The binder covers a mostly helical surface of a bacterial GatB/YqeY domain-containing protein. Methionine, tryptophan, isoleucine and leucine side chains give this surface its hydrophobic patches, with lysines, glutamates and small polar residues scattered among them.

Target sequence: MTTLNEQIKSDFLIARKNNDSTKKNILTMILSDALKLTKEKNHGDTVSDDDIIKIIKSWIKKTEQSIEILTAGNKDISEPSKEKEILLSYIPKTWSNEETKSHIERISKEKNSKEISVIMKELKANYNGLYDNKIASELIKSL

The starting design, a 64-residue minibinder: MTREEKLAAYEEFRRRLEAAADDEEAFNRVIDEIAAEIGSGLSSSSYDYDGDPERLARYLMYQL

Here is the predicted structure of the unmutated complex.
């Protein structure tokens, strides 16, 4: 079973071979942060998939801030936009806010309940990994 | 830092990097100088040189 760290290392080598500078460079930054993490006090010598996902989400936030700043300055945003797309491709796909709302409303109707415990039980039992916990929780509370 | 301050820093970084873009050693030196000025651990040794002032200016801006 291939870890995210192993997949990203492989994708980096392919991007370098293909002269895909944007992808090569953003993946270099992910791998650099992963290496730094293994050198921190109280961290093990290996990087988990969860560690990699946290690093990628941090970089997505950076690209979003860059796009906002550069847009306000009327600067080109094509490269940070591509970086964001590349980074998102490694994040496990979860439902959009609209999809999450639709599923929650359907479950609520089927179970005849708006209780968070009832709806979350169904989500965990039958849709595990397909929803974002924070988004789902917020949407259930707004029912 | 405000958004306006970050944009101004980005433009300063980009201009310095652009002036050195034709010389790998000079370009990498500018990266390391800016990183030191802003207290960042970012290093030119983390990249293969491609002389892209806009990309590296963004990466340096991220360190702010």
């Amino acid at each position: 079973m291939t870890t995210l760290n192993e997949q990203i290392k492989s994708d980096f080598l392919i991007a370098r071979k293909n002269n895909d500078s944007t992808k090569k460079n953003i993946l270099t930054m992910i791998l650099s942060d992963a290496l730094k993490l293994t050198k921190e006090k109280n961290h093990g010598d290996t990087v988990s998939d969860d560690d990699i996902i946290k690093i990628i989400k941090s970089w997505i936030k950076k690209t979003e801030q860059s796009i906002e700043i550069l847009t306000a300055g009327n600067k080109d945003i094509s490269e940070p936009s591509k970086e964001k797309e590349i980074l998102l491709s490694y994040i496990p796909k979860t439902w959009s806010n609209e999809e999450t709302k639709s599923h929650i409303e359907r479950i609520s109707k089927e179970k005849n309940s708006k209780e968070i415990s009832v709806i979350m039980k169904e989500l965990k039992a039958n849709y595990n990994g397909l929803y974002d916990n924070k988004i789902a929780s917020e949407l259930i509370k707004s029912l | 830092m405000t958004r306006e301050e970050k944009l101004a820093a980005y433009e300063e970084f980009r201009r310095r990097l652009e002036a050195a873009a034709d010389d790998e050693e000079a370009f990498n030196r500018v990266i390391d100088e800016i990183a030191a000025e802003i207290g960042s651990g970012l290093s030119s040794s983390s990249y293969d040189y491609d002389g892209d002032p806009e990309r590296l200016a963004r990466y340096l801006m991220y360190q702010l």

The binder meets the target with its first helix, its third helix and the loop leading into the third. All contacts and binding effects described here are predicted from computed structures, and none has been measured. Each variant is compared with the parent sequence, meaning the best design so far, and a mutation is carried forward only if it improves on that parent.

## E11P in helix 1

Modelling E11P suggests far poorer binding to the target. The binder's E11 forms a salt bridge with target K75, whereas proline makes no lasting contact. Proline also lacks the backbone NH that a helix uses for hydrogen bonding, so the cost may reflect a disturbed helix as well as the missing charge pair.

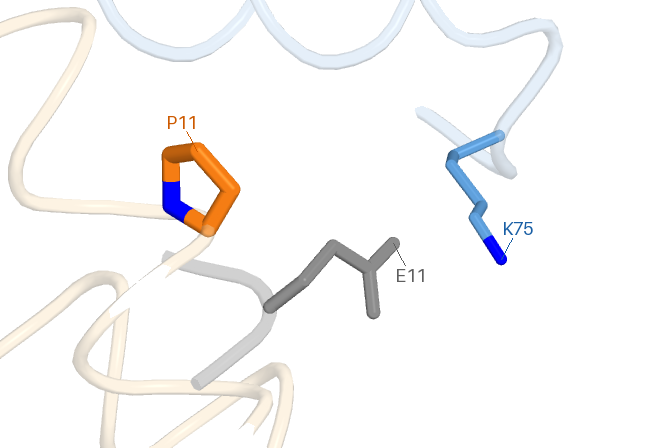
E11P beside target K75, with the old side chain in gray, the new one in orange and the target's residues in blue. Throughout, dashed lines are the polar contacts of just the one model drawn; a bond that most other predictions lack is treated as absent in the text.

## L7I in helix 1

Between the parent sequence and the L7I variant, the better predicted binder is the parent. The binder's L7 rests against target I69 and G73, while isoleucine reaches only I69, and binder R3 loses its own contact with I69. Leucine and isoleucine are the same size, which points to shape: isoleucine branches closer to the backbone.

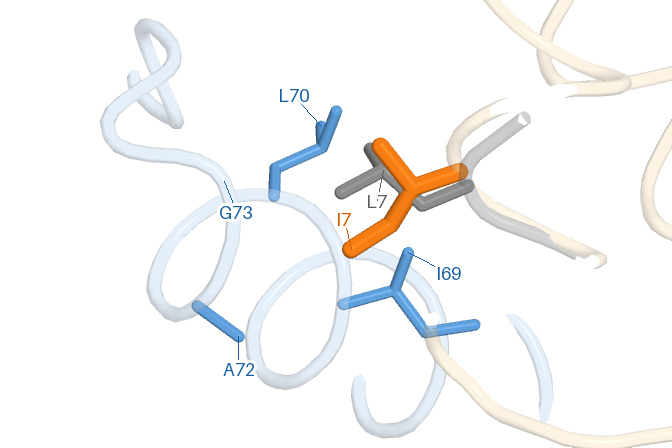
L7I with target I69, L70, A72 and G73.

## M61N in helix 3

The M61N variant looks, in the model, like a worse binder than the parent sequence. Methionine lies against target S66 and I69, but asparagine only grazes I69. A short polar amide is probably a poor substitute for a long, flexible side chain on this partly hydrophobic patch.

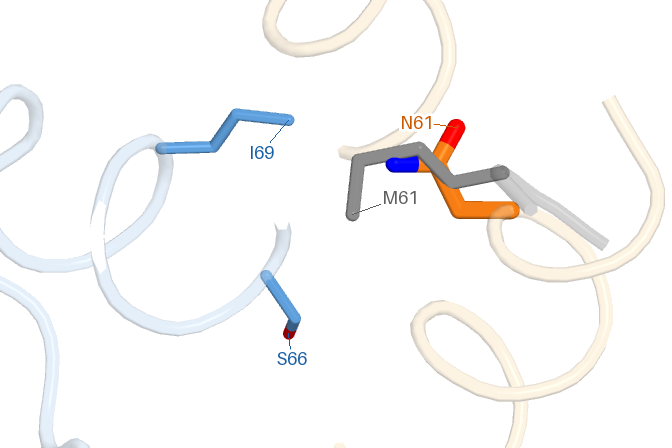
M61N next to target S66 and I69.

## D50A in the loop

Relative to the parent sequence, D50A is predicted to weaken the association. The aspartate only brushes target S21 and N25, and alanine has no consistent partner. Such faint contacts do not explain the result, though the aspartate might help shape the loop.

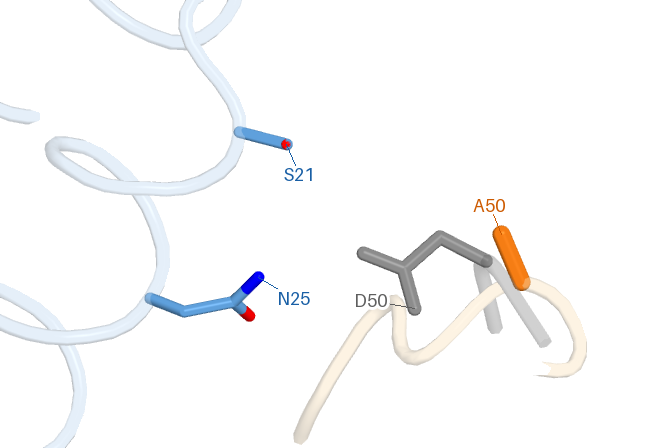
D50A near target S21 and N25.

## R58M in helix 3

R58M leaves the binder's predicted hold on the target far looser. In the parent sequence, R58 lies against target L70, E79 and P80 and forms salt bridges with E79 and E83. The variant cannot be placed on the target with confidence, so its contacts are unknown. A plausible reading is that methionine offers the two glutamates neither a charge nor a hydrogen bond donor.

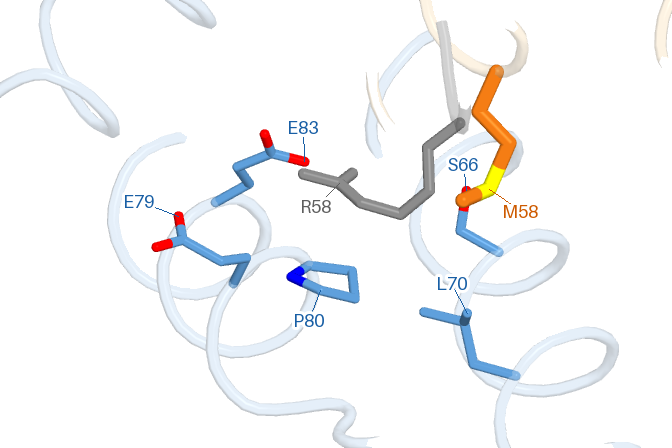
R58M among target S66, L70, E79, P80 and E83.

## L7V in helix 1

The calculation for L7V suggests much poorer binding. Like isoleucine, valine keeps target I69 but loses G73, and binder R3 again slips off target I69. Valine shares isoleucine's early branch and is smaller still, so this position seems to suit leucine's reach, and perhaps its greater ease in a helix.

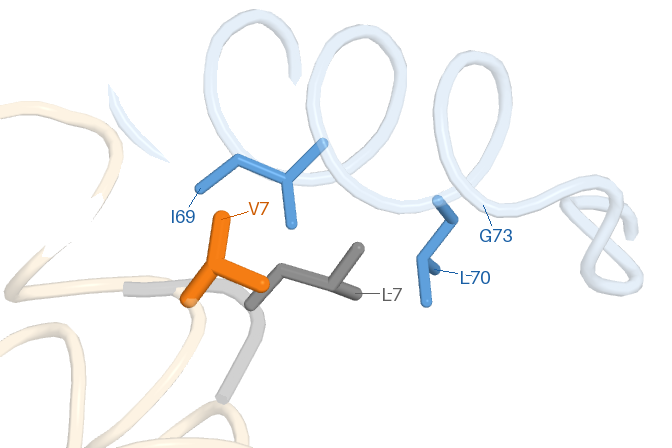
L7V with target I69, L70 and G73.

## Y59A in helix 3

Of the parent sequence and the Y59A variant, the parent is expected to bind far better. The binder's tyrosine sets its ring against target M29 and W59 and hydrogen bonds to target E83. Alanine does none of this, and binder R55 also loses its packing against target S21 and N25. Ring and hydroxyl disappear together, so their contributions cannot be separated.

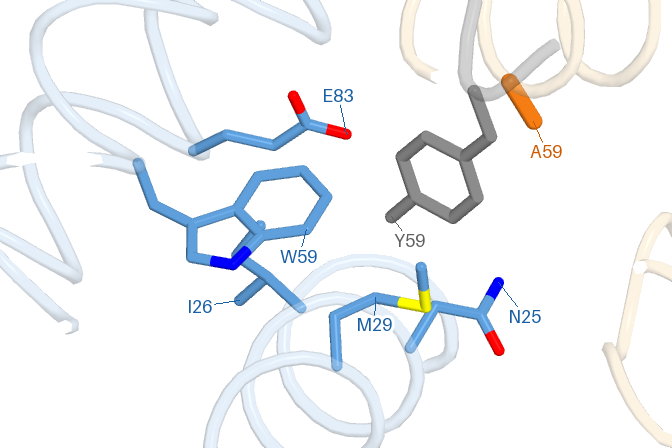
Y59A facing target N25, I26, M29, W59 and E83.

## R58H in helix 3

The R58H variant looks about level with the parent sequence in predicted binding, so arginine stays. Histidine gives up both salt bridges and the contact with target L70, but it sits against target E79, P80 and E83 and hydrogen bonds to S66 and E83. Well-placed hydrogen bonds may stand in for the charge pairs, although contacts also shift elsewhere.

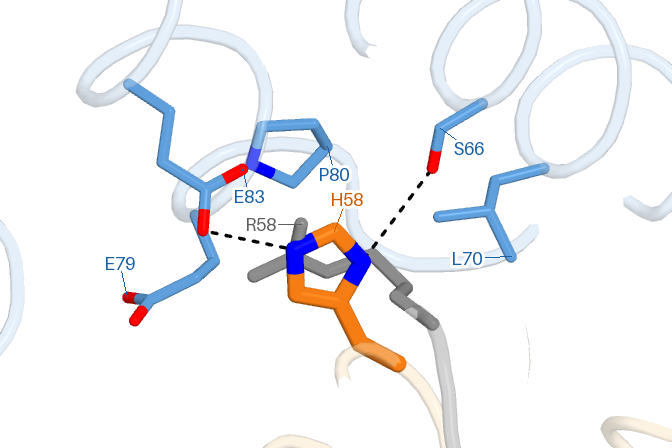
R58H among target S66, L70, E79, P80 and E83.

## R55K in helix 3

Compared with the parent sequence, R55K greatly weakens the modelled association. Arginine touches target S21, N25 and E79 and forms a salt bridge with E79, while lysine makes just a hydrogen bond to S21. Positive charge alone appears insufficient, perhaps because spanning these residues takes arginine's longer reach and broad guanidinium group.

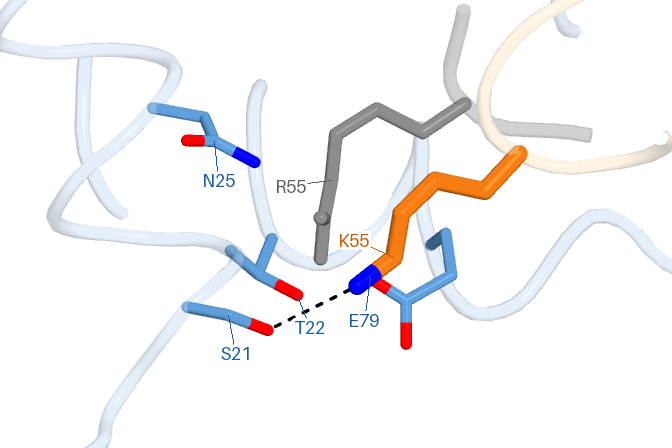
R55K with target S21, T22, N25 and E79.

## R55Y in helix 3

R55Y is predicted to leave the binder's grip much looser than the parent's. Tyrosine finds partners, lying against target S21, T22 and E79 and hydrogen bonding to the last two. However, target E79 loses its salt bridges to both binder positions 55 and 58, and the new neutral contacts apparently cannot make up for that.

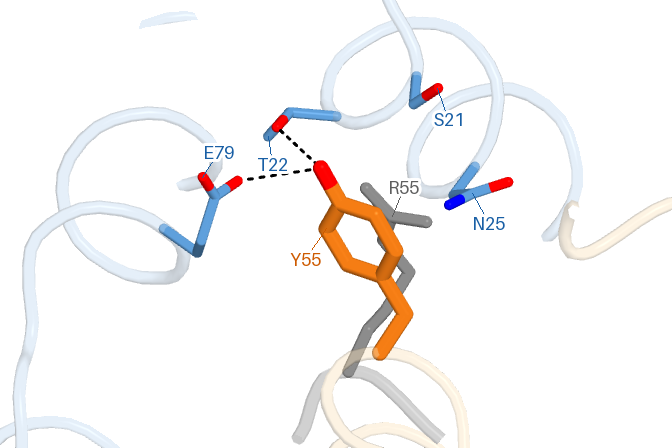
R55Y with target S21, T22, N25 and E79.

## R3S in helix 1

Modelling R3S suggests better binding, and this variant becomes the parent sequence. Arginine lies against target E68 and I69 and forms a salt bridge with E68. Serine only skims I69, and binder L7 loses its contact with target G73, so the contacts do not account for the gain. One possibility is that serine suits the start of a helix, where positive charge tends to be unfavorable.

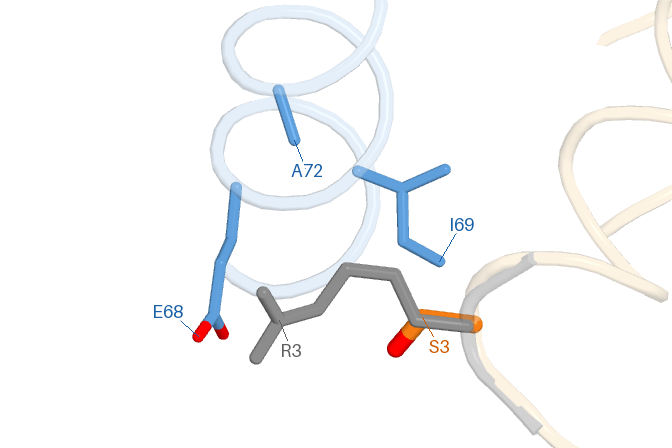
R3S near target E68, I69 and A72.

## Y62R in helix 3

Between the new parent sequence and its Y62R variant, the prediction strongly favors the parent. Arginine keeps the tyrosine's contacts with target W59, K62 and S66, and adds a hydrogen bond to T63 and a salt bridge with E83. Elsewhere, binder D48 loses its salt bridge with target K24. That loss may contribute, and a flexible, charged side chain may fill this site less well than an aromatic ring.

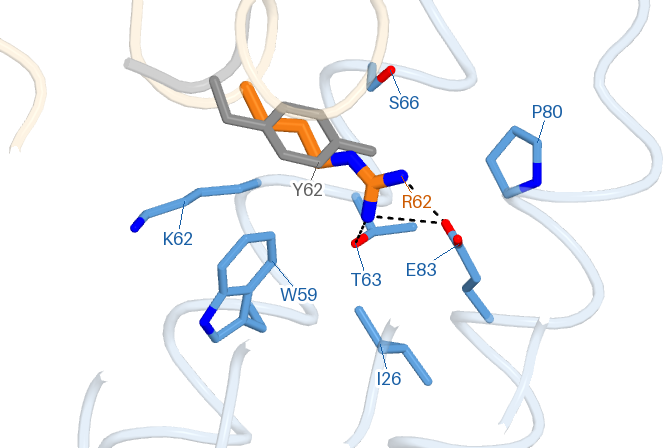
Binder mutation Y62R amid target W59, K62, T63, S66 and E83.

## Y62F in helix 3

The Y62F variant looks like a worse binder than the parent sequence in the prediction. Phenylalanine still meets target W59, K62 and S66, but binder D50 and R55 lose hydrogen bonds to target S21. The penalty is smaller than with arginine, suggesting that the ring does part of the job and the hydroxyl adds something that the local contacts do not reveal.

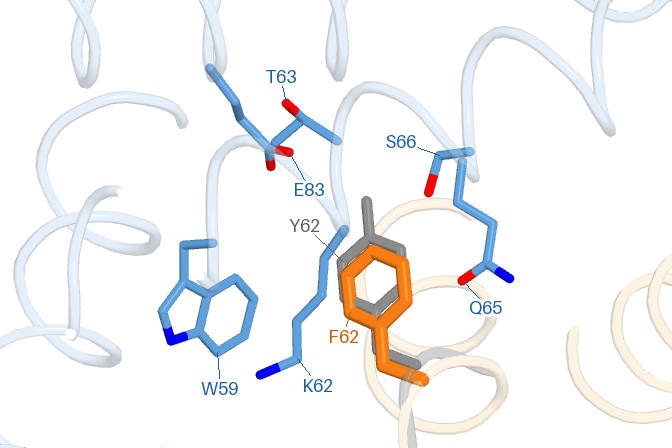
Binder mutation Y62F amid target W59, K62, T63, Q65, S66 and E83.

## Y47F in the loop

Relative to the parent sequence, Y47F strengthens the predicted association, and it is carried forward alongside R3S. In the parent, the tyrosine rests on target N25, while phenylalanine reaches both N25 and M29. Binder Y62 also gains contacts with target T63 and E83 and a backbone hydrogen bond with target K62. Without its hydroxyl, the ring at position 47 may settle more easily against the hydrophobic methionine.

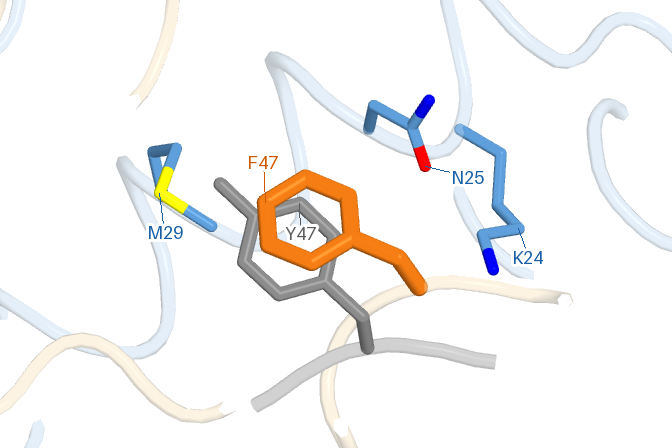
Y47F beside target K24, N25 and M29.

## S46Q in the loop

S46Q leaves the computed hold on the target looser than that of the updated parent sequence. Serine lightly touches target K24, N25, T28 and M29, and glutamine is just as tentative against T28, M29 and S32. These contacts offer no clear explanation, though the loop may prefer a small residue here.

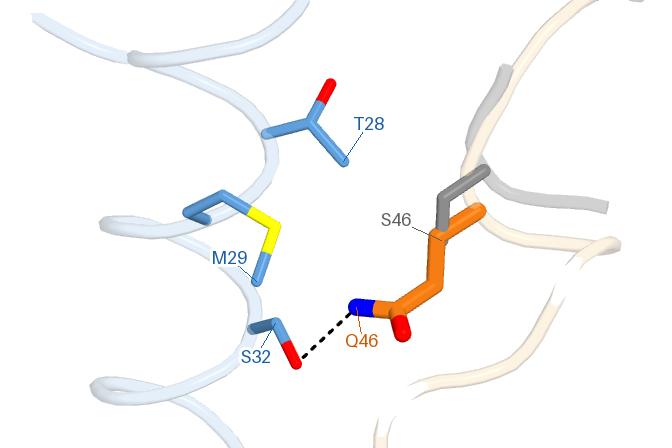
S46Q near target T28, M29 and S32.

## R58Y in helix 3

The calculation for R58Y points to far poorer binding. It removes the arginine that pairs with target E79 and E83, and as with methionine, no reliable bound arrangement emerges. Tyrosine can hydrogen bond, as the tolerated histidine does, so its larger ring may be too bulky or put the polar group out of position.

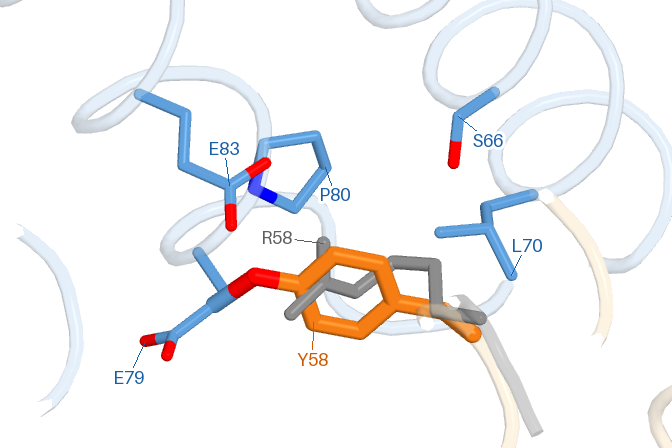
R58Y among target S66, L70, E79, P80 and E83.

## D48N in the loop

Of the parent sequence and the D48N variant, the parent is by far the better predicted binder. Asparagine still touches target K24 but cannot form the aspartate's salt bridge. Binder L42 also loses target M29, and binder F47 and Y59 lose target N25. Because the mutation barely changes size, the negative charge is the likely requirement, perhaps anchoring the loop.

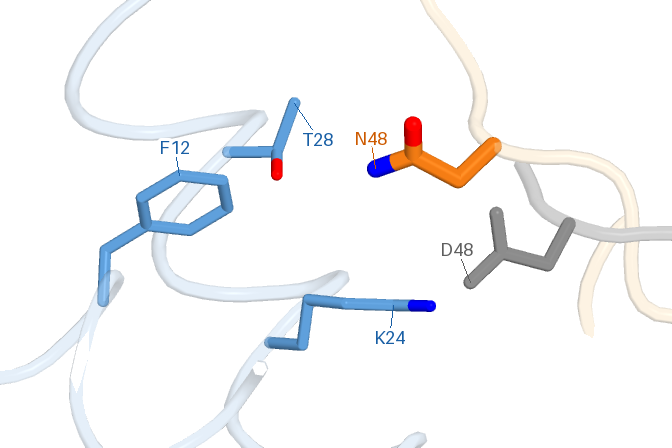
D48N with target F12, K24 and T28.

## E11D in helix 1

In the model, the E11D variant looks neither better nor worse than the parent sequence, so glutamate is retained. Aspartate preserves the salt bridge with target K75, although binder R14 now brings a like charge near that lysine. Either acid seems able to serve here.

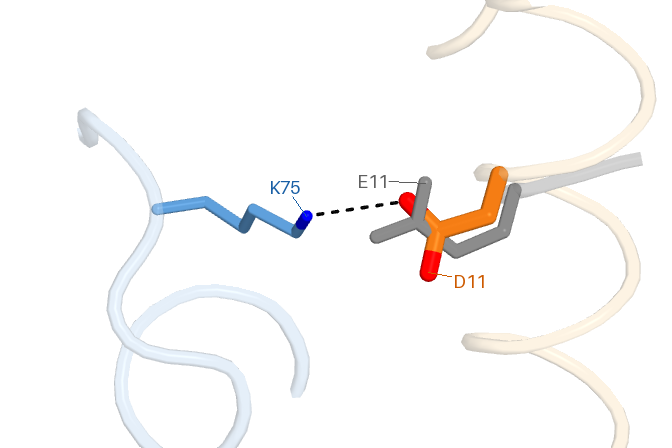
E11D beside target K75.

## What this target wants

The best design combines R3S and Y47F. It is predicted to bind far better than the starting design, and its interface is modelled with confidence.

Final sequence: MTSEEKLAAYEEFRRRLEAAADDEEAFNRVIDEIAAEIGSGLSSSSFDYDGDPERLARYLMYQL

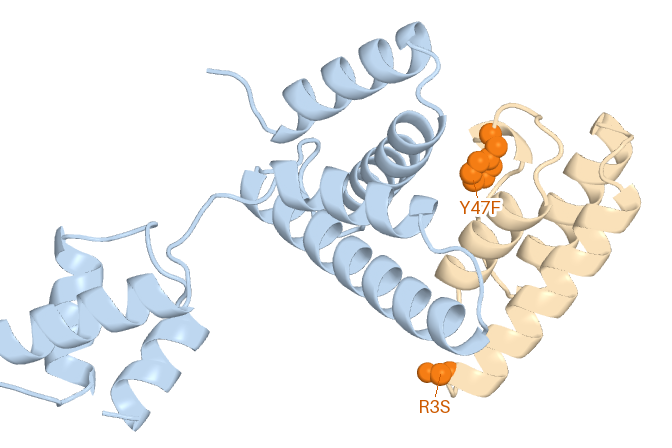
The final complex, with the target in pale blue, the binder in pale orange and the changed side chains, S3 and F47, as orange spheres.

The predictions favor an interface built around binder helix 3. Arginines at 55 and 58 answer the target's acidic patch, both pairing with E79 and the latter also with E83. Histidine is tolerated at 58, but methionine and tyrosine there are costly, as are lysine and tyrosine at 55. Tyrosines at binder positions 59 and 62 cover target M29 and W59 respectively, and both hydrogen bond to target E83 in the final design. Methionine is preferred to asparagine at 61, where it ends up against target S66 and L70.

In the binder's loop, the predictions favor phenylalanine at 47 for target M29 and a negative charge at 48 for target K24, with S46 and D50 left in place despite their light contacts. In helix 1, they favor serine over arginine at 3, leucine at 7 against target I69, and either acid at 11 for target K75. The changes to avoid include proline at 11, early-branching side chains at 7, neutralizing 48, and giving up the aromatic rings at 59 and 62.